# Fitting an antibody to a DUF3489 domain

How does an antibody grip a surface made largely of lysines and alanines? Lysine ends in a flexible positive charge that is costly to take out of water, while alanine offers just a methyl group to hold. That was the problem posed by a mostly helical site on a DUF3489 domain-containing protein from Rhodobacterales.

The target sequence: MTQSSKPKTKKAQLIQMLNRKAGADVATISEKLGWQSHTTRAALTGLRKAGFEISAEKQGQGDPLSYRITAQPADAA

The starting antibody Fv: VH: QVQLVQSGAEVKKPGASVKVSCKAFGYTFTNYALHWVRQAPGQGLEWVGWISPRTGESNYAQKFQGRVTMTRDTSISTAYMELSRLRSDDTAVYYCARISVEALAMDIWGQGTMVTVSS VL: DIQMTQSPSSVSASVGDRVTIACRASESVVEDVNWYQQRPGKAPQLLIYAASRLQSGVPSRFSGSGSGTDFTLTINSLQPEDFATYYCQQDLFDPDTFGGGTKLEIK

Folding the sequences together gives this model.
């Protein structure tokens, strides 16, 4: 491919991480995207305002909450 | 054609309530978040809150907590915003707006509903 | 609340001019800035989302840039229909907040 598109936005990268079956915790998201924890928490709330449904679950005792998209706005994507 | 059509202008006394409707056309109502934004005459835009038409979940800007209620009726593809205990500084045009899936921003706006609060 | 400081508050320009409008956030909003155009008596219309992404149907003479705290909207080769008020918005933090607007008038 001789032409690259613009990089994905940070919000698009977040959505991709949360669509994984295991989801992602705040620390992992923050490190991957270069964000402070409060920015990550704000972005999760922002996705809910955009119509996403997001669960938060511990995967095991002592694990941080893992966030995962459980429903998103319908599109043809 | 995708559009949002809002109820007509309202004139209210201080202390009253107003309920503005926003009916969706040309798209699946339950698939997009709806936001409410107001604009006082000659002023800028102010976010009021949002509702999920799918779940009915809503959240409001802190300054409206306790005075605003957002609801919807999915059977007629209509959202509502009710503002109570009106005061003169609630005079504004109230807009509903849909959040685009692609942009995650307000891509379709209603025409606005003027609410005038005067004694 | 995140303050969005927009400048200038008004600008007078001629058809064909280049205009740049600035928006500064009180703390980093990453790239979560949208730009809206509002013609007199009309609802706002989305121009730019995610700081630099052009909304479908918006002419290419509009562009946006920035990240973090400093954002700009640029209009190249102004057309008569571009005389309107422009608002930036951050949608990362609750509540969503808008800039104070920039009124673009014909000289």
């Amino acid at each position: 491919m001789t032409q690259s598109s613009k990089p994905k936005t940070k919000k698009a990268q977040l959505i991709q991480m949360l669509n994984r079956k295991a989801g992602a915790d705040v620390a992992t998201i923050s490190e991957k995207l270069g964000w402070q924890s409060h920015t990550t928490r704000a972005a999760l709330t922002g996705l809910r305002k955009a119509g996403f449904e997001i669960s938060a679950e511990k995967q095991g005792q002592g694990d941080p909450l893992s966030y995962r998209i459980t429903a998103q706005p319908a599109d043809a994507a | 054609q995708v559009q949002l059509v809002q109820s007509g202008a309202e004139v209210k006394k201080p202390g009253a309530s107003v309920k503005v409707s926003c009916k969706a056309f040309g798209y699946t109502f339950t698939n997009y978040a709806l936001h409410w934004v107001r604009q006082a005459p000659g002023q800028g835009l102010e976010w009021v809150g949002w509702i999920s038409p799918r779940t009915g979940e809503s959240n409001y800007a802190q300054k409206f907590q306790g005075r605003v209620t957002m609801t919807r009726d999915t059977s007629i593809s209509t959202a509502y915003m009710e503002l109570s205990r009106l005061r003169s500084d609630d005079t504004a045009v109230y807009y509903c707006a849909r959040i685009s899936v692609e942009a995650l921003a307000m891509d379709i706006w209603g025409q606005g509903t003027m609410v005038t609060v005067s004694s | 609340d995140i303050q969005m400081t927009q400048s200038p508050s008004s600008v007078s320009a001629s058809v064909g001019d280049r205009v740049t409008i600035a928006c500064r956030a009180s703390e980093s909003v990453v790239e979560d800035v949208n730009w809206y155009q509002q013609r007199p008596g009309k609802a706002p219309q989305l121009l730019i989302y995610a700081a630099s992404r052009l909304q479908s149907g918006v002419p290419s003479r509009f562009s946006g840039s920035g990240s973090g705290t400093d954002f700009t909207l640029t209009i190249n080769s102004l057309q008569p229909e571009d005389f309107a008020t422009y608002y930036c918005q951050q949608d990362l933090f609750d509540p969503d907040t808008f800039g104070g607007g920039t009124k673009l008038e014909i000289k």

Nothing was tested at the bench, so all structures and effects on binding were a model's predictions. Numbering ran sequentially along each chain, without an antibody scheme. Residues marked heavy or light belonged to the antibody, and the rest to the target. Each trial was compared with the working design, the best variant up to that point.

## The light chain's face and the heavy loops beside it

We began in CDR-L3 with light L92V, at a leucine that rested on the target's helical A42 and A43. The substitution was predicted to be very harmful, and no reliable binding pose emerged. Valine is shorter and branches closer to the backbone, so it may have failed to reach those small alanines.

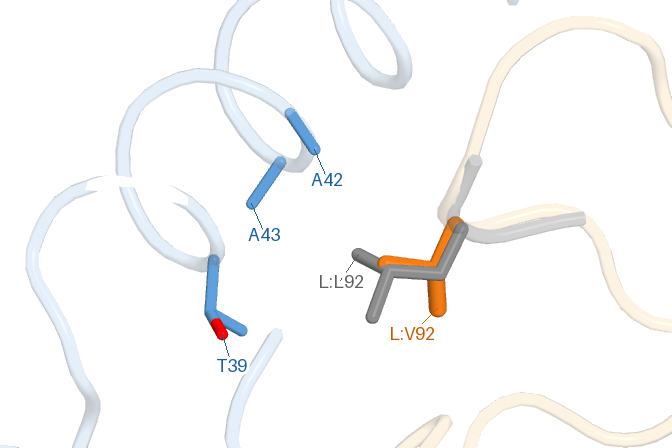
Light L92V near target T39, A42 and A43, with the old side chain gray, the new one orange and target residues blue. These views use one predicted model apiece and draw its polar contacts as dashes; the description keeps to bonds found in a majority of the models.

The second trial paired light E31R with light D91Q. The glutamate had lain against T9 and K10, hydrogen bonding to the K10 backbone, and the aspartate had formed a salt bridge with K11. Together they were predicted to be severely harmful, leaving the pose uncertain. Removing two acids and adding a positive charge beside lysines was a plausible cause, though the blame could not be divided.

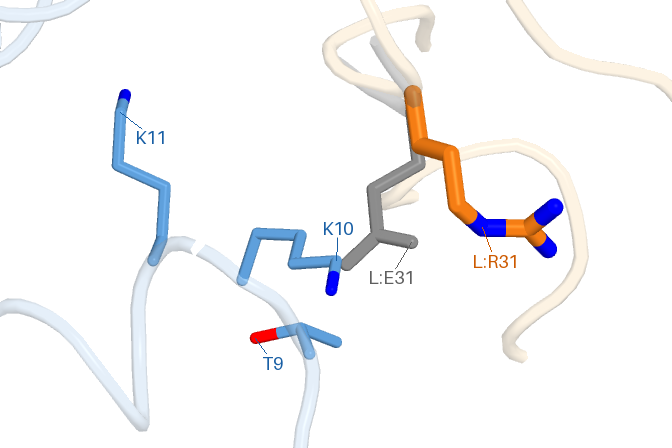
Light E31R beside target T9, K10 and K11.

Next came heavy T55Q and heavy L104Y. The threonine had only grazed E53, while the leucine sat among K11, A50 and F52. This pair was predicted to be harmless but brought no gain, so the working design stood. The glutamine hydrogen bonded to E53 and the tyrosine added I15 to the leucine's contacts, but light S52 lost a backbone hydrogen bond to K6. Gains and losses may have cancelled.

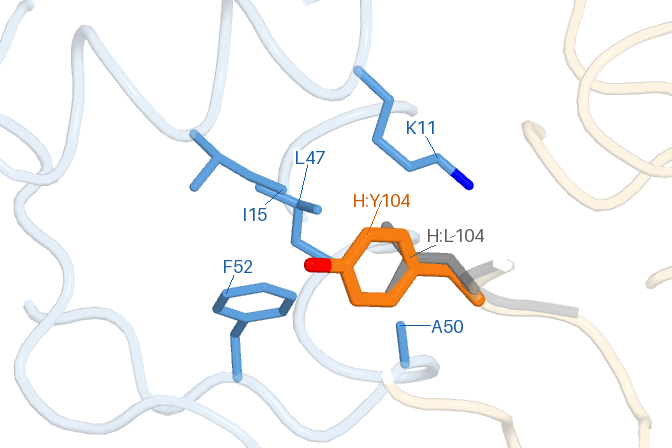
Heavy L104Y among target K11, I15, L47, A50 and F52.

## CDR-L1 and the stretch around K10

Light E31H changed only the glutamate that met T9 and K10. The prediction was that it would be very harmful. Without a dependable pose there were no new contacts to read, but histidine presumably matched neither the acid's attraction to nearby lysines nor its bond to the backbone.

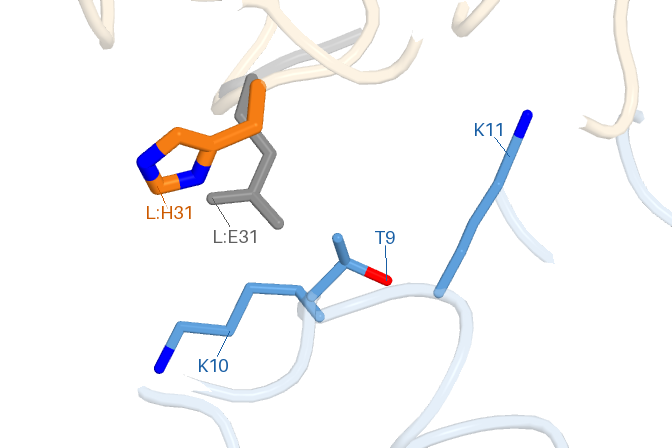
Light E31H beside target T9, K10 and K11.

The fifth trial replaced that glutamate with its amide, light E31Q, and added light V30I at a valine touching K10 and W35. The combination was predicted to be harmful, and the pose was again unresolved. Glutamine keeps roughly the shape of glutamate, which hinted that charge mattered, although the larger isoleucine could also have contributed.

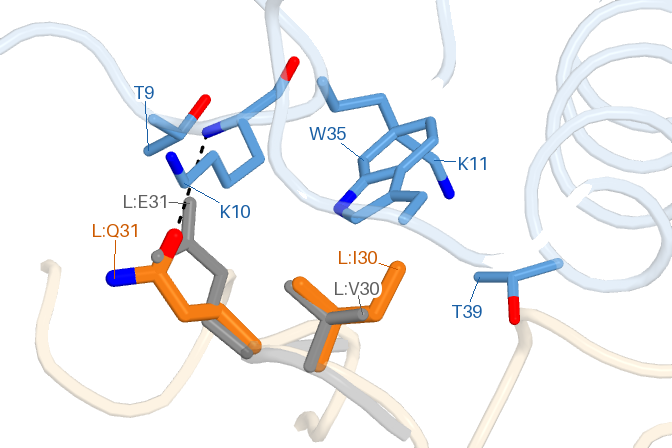
Light V30I and light E31Q with target T9, K10, K11, W35 and T39.

## CDR-L3 and the helix bearing K49

Light F93G removed an aromatic ring that had leaned on H38 and A42. It was predicted to be helpful and entered the working design. The glycine's backbone hydrogen bonded to K49, light L92 made a backbone-to-backbone bond with G46, and light D94 reached T45, while light E27 lost its bond to H38. Being small and flexible, glycine probably let the loop settle closer to the helix.

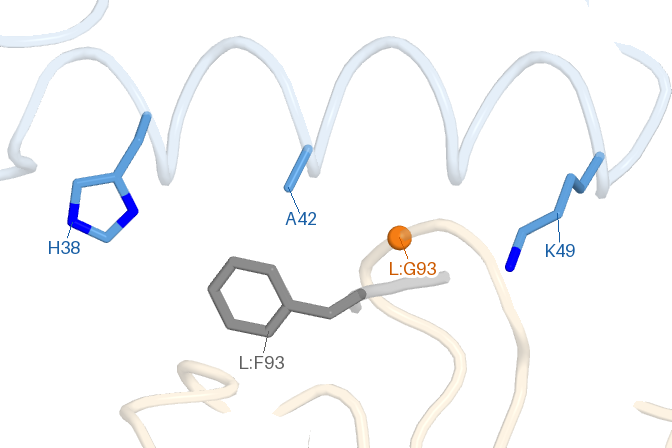
Light F93G near target H38, A42 and K49.

On that background, heavy V101F was combined with light D91E. The valine had contacted P73, A74 and D75, and the aspartate had paired with K11. This trial was predicted to be strongly harmful and gave no trustworthy pose. Both side chains grew while the charge stayed the same, so crowding at either site was a possible explanation.

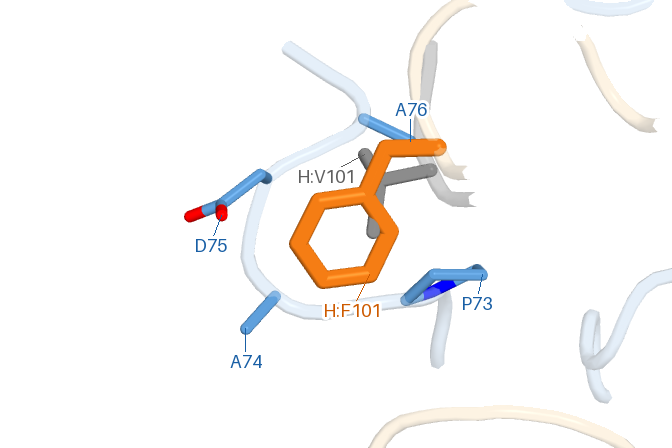
Heavy V101F beside target P73, A74, D75 and A76.

Light D96W put tryptophan in place of an aspartate that formed a salt bridge with K49. The predicted effect was very harmful, and the antibody could not be placed with confidence. A bulky, neutral ring likely deprived the lysine of its counter-charge and crowded it as well.

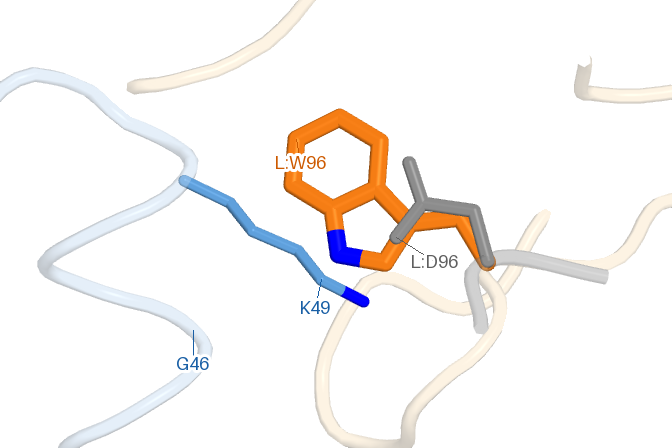
Light D96W near target G46 and K49.

## CDR-L2 and the target's amino end

Light R53Y replaced an arginine that hydrogen bonded to the backbone of P7. It was predicted to be harmless, with no real advantage, and was not kept. Tyrosine preserved that bond and added contact with K6 and T9. Extra packing on this loop of the target apparently counted for little.

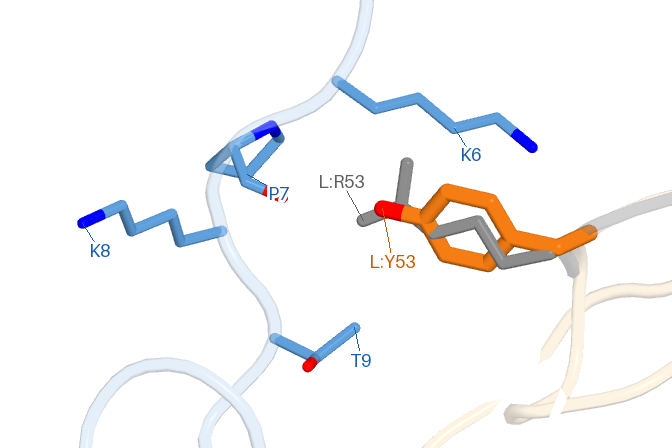
Light R53Y alongside target K6, P7, K8 and T9.

## Around E53, K11 and A50

The tenth trial introduced two asparagines, heavy T55N and light D91N. The threonine had rested against E53, and the aspartate still held its salt bridge to K11. The pair was predicted to be helpful, and both were carried forward. Heavy N55 hydrogen bonded to E53, while light N91 only brushed K11, G46 and K49. The new bond may have helped, or a neutral amide may have been cheaper to bury than an acid. Neither substitution was tried alone, but that salt bridge was evidently dispensable here.

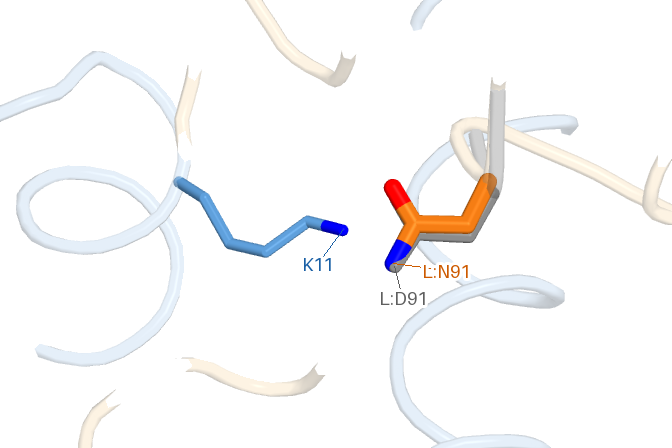
Light D91N next to target K11.

Heavy S52N then changed a CDR-H2 serine that had no consistent contact with the target. Predicted to be helpful, it joined the working design. The asparagine itself just skimmed G51 and E53, but heavy N55 now lay against E53, light N91 gained a backbone hydrogen bond to K49, and light D96 pressed against that lysine. The benefit seemed indirect, perhaps a small adjustment in how both chains sat.

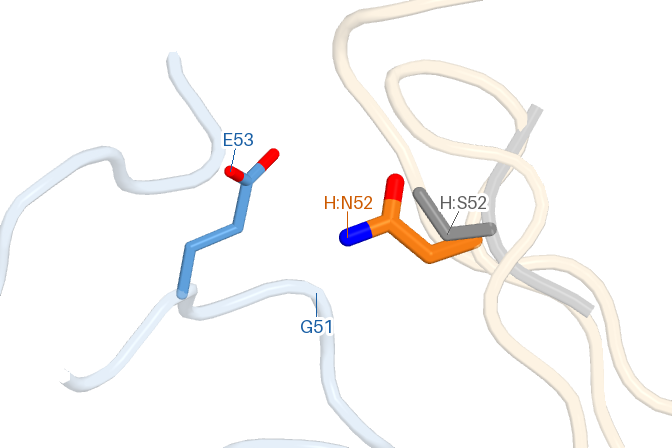
Heavy S52N near target G51 and E53.

Heavy A33I and heavy L104I came next. Both old residues had touched A50, with the leucine also meeting K11 and F52. The two isoleucines were predicted to be highly harmful, and no credible pose was found. Branching near the backbone may have been hard to accommodate around A50, though either substitution could have been responsible.

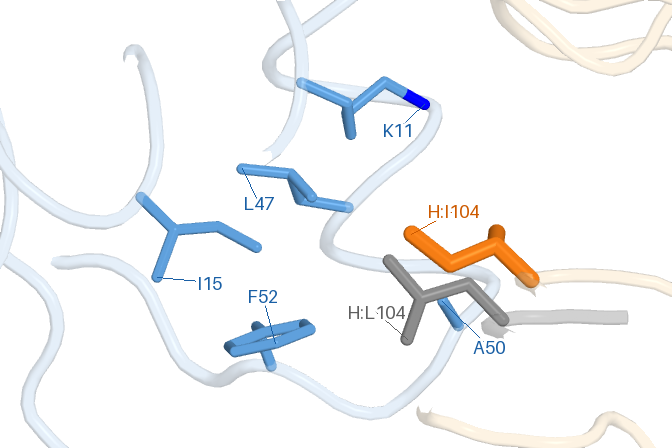
Heavy L104I among target K11, I15, L47, A50 and F52.

## The surroundings of K49 and the target's tail

Light D94T exchanged an aspartate lying against K49 for threonine. This was predicted to be harmful. The threonine kept the contact and added a hydrogen bond, heavy W47 touched K49, and heavy N52 bonded to E53. Light R53 also escaped a close approach to the like-charged K6. However, heavy N55 lost its packing on E53 and light N91 its backbone bond to K49. Those losses, or the missing negative charge, may have outweighed the gains.

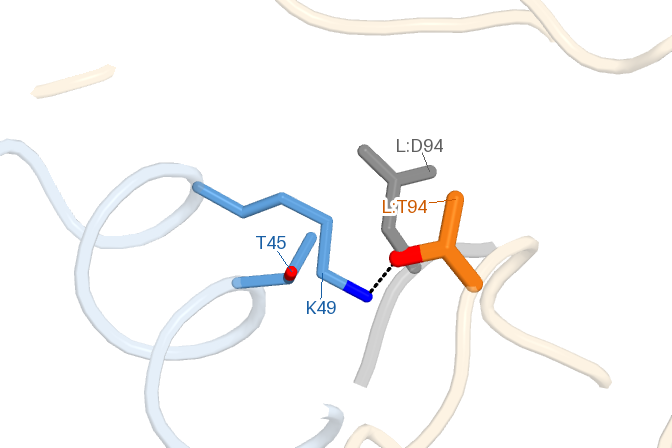
Light D94T beside target T45 and K49.

Heavy A33D was tried with light N91R. The alanine had sat on A50, and the asparagine had made backbone hydrogen bonds to K11 and K49. The result was predicted to be very harmful, with no settled pose. An acid against a methyl group and an arginine between lysines were both plausible liabilities.

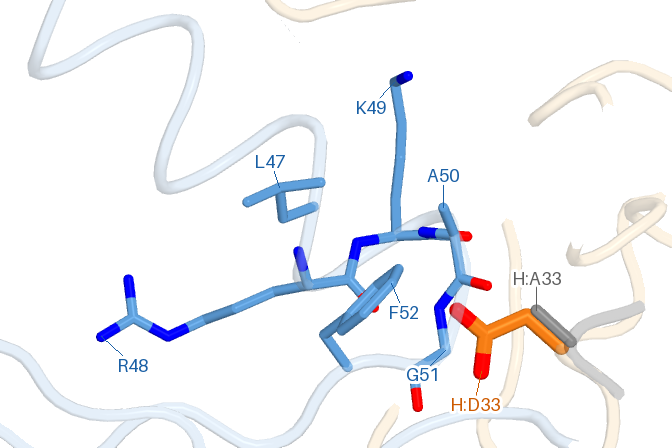
Heavy A33D, laid onto the earlier design's pose, with target L47, R48, K49, A50, G51 and F52.

Heavy V101I added one carbon to the valine touching P73 and A74. The substitution was predicted to be harmless and left the working design unchanged. Isoleucine extended the contact to D75, but the target's tail may have been too mobile to reward it.

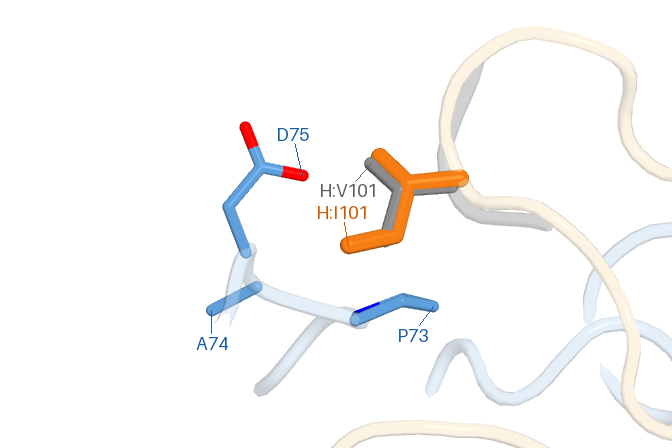
Heavy V101I beside target P73, A74 and D75.

Light G93N placed a side chain on the glycine whose backbone bonded to K49. It was predicted to be severely harmful. The asparagine touched A42 in place of that bond, light N91 and light D94 lost their respective bond and packing with K49, and heavy N55 lost its packing on E53. Since phenylalanine had also fared worse than glycine, a side chain here probably obstructed the loop's close approach.

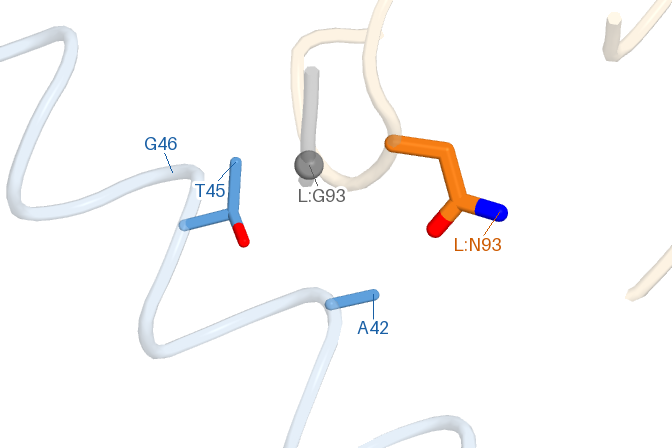
Light G93N near target A42, T45 and G46.

## The interface as a whole

The best design was the one from the eleventh trial, carrying heavy S52N, heavy T55N, light D91N and light F93G. It was predicted to be far better than the start, and its interface was modelled with confidence.

Its sequence: VH: QVQLVQSGAEVKKPGASVKVSCKAFGYTFTNYALHWVRQAPGQGLEWVGWINPRNGESNYAQKFQGRVTMTRDTSISTAYMELSRLRSDDTAVYYCARISVEALAMDIWGQGTMVTVSS VL: DIQMTQSPSSVSASVGDRVTIACRASESVVEDVNWYQQRPGKAPQLLIYAASRLQSGVPSRFSGSGSGTDFTLTINSLQPEDFATYYCQQNLGDPDTFGGGTKLEIK

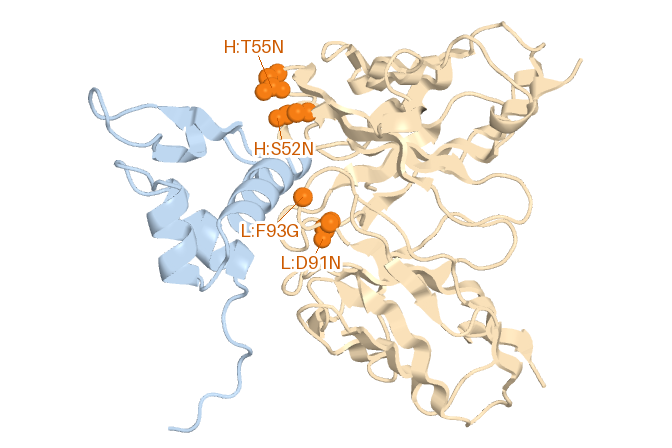
The whole final complex, with the target pale blue, the antibody pale orange and side chains that differ from the start as orange spheres.

What, then, did this target want? Around K49, the predictions favored a close-fitting CDR-L3, with glycine at light 93, aspartates at light 94 and 96, and leucine at light 92 reaching the alanines. Near K10 they favored glutamate at light 31. Light D32, never varied, kept a salt bridge to K11, while light 91 could be a neutral asparagine.

On the heavy side, the predictions favored asparagine at heavy 52 near E53, with another at heavy 55 supported only as part of a pair. Alanine at heavy 33 and leucine at heavy 104 covered A50, and the untested heavy H35 and heavy W50 flanked K49. Extra contacts at the target's two ends bought little. The changes to avoid, by these predictions, were removing the acids at light 31, 94 or 96, shortening light 92, and putting a side chain on light 93. Paired trials also cautioned, less firmly, against larger residues at heavy 33 and light 91.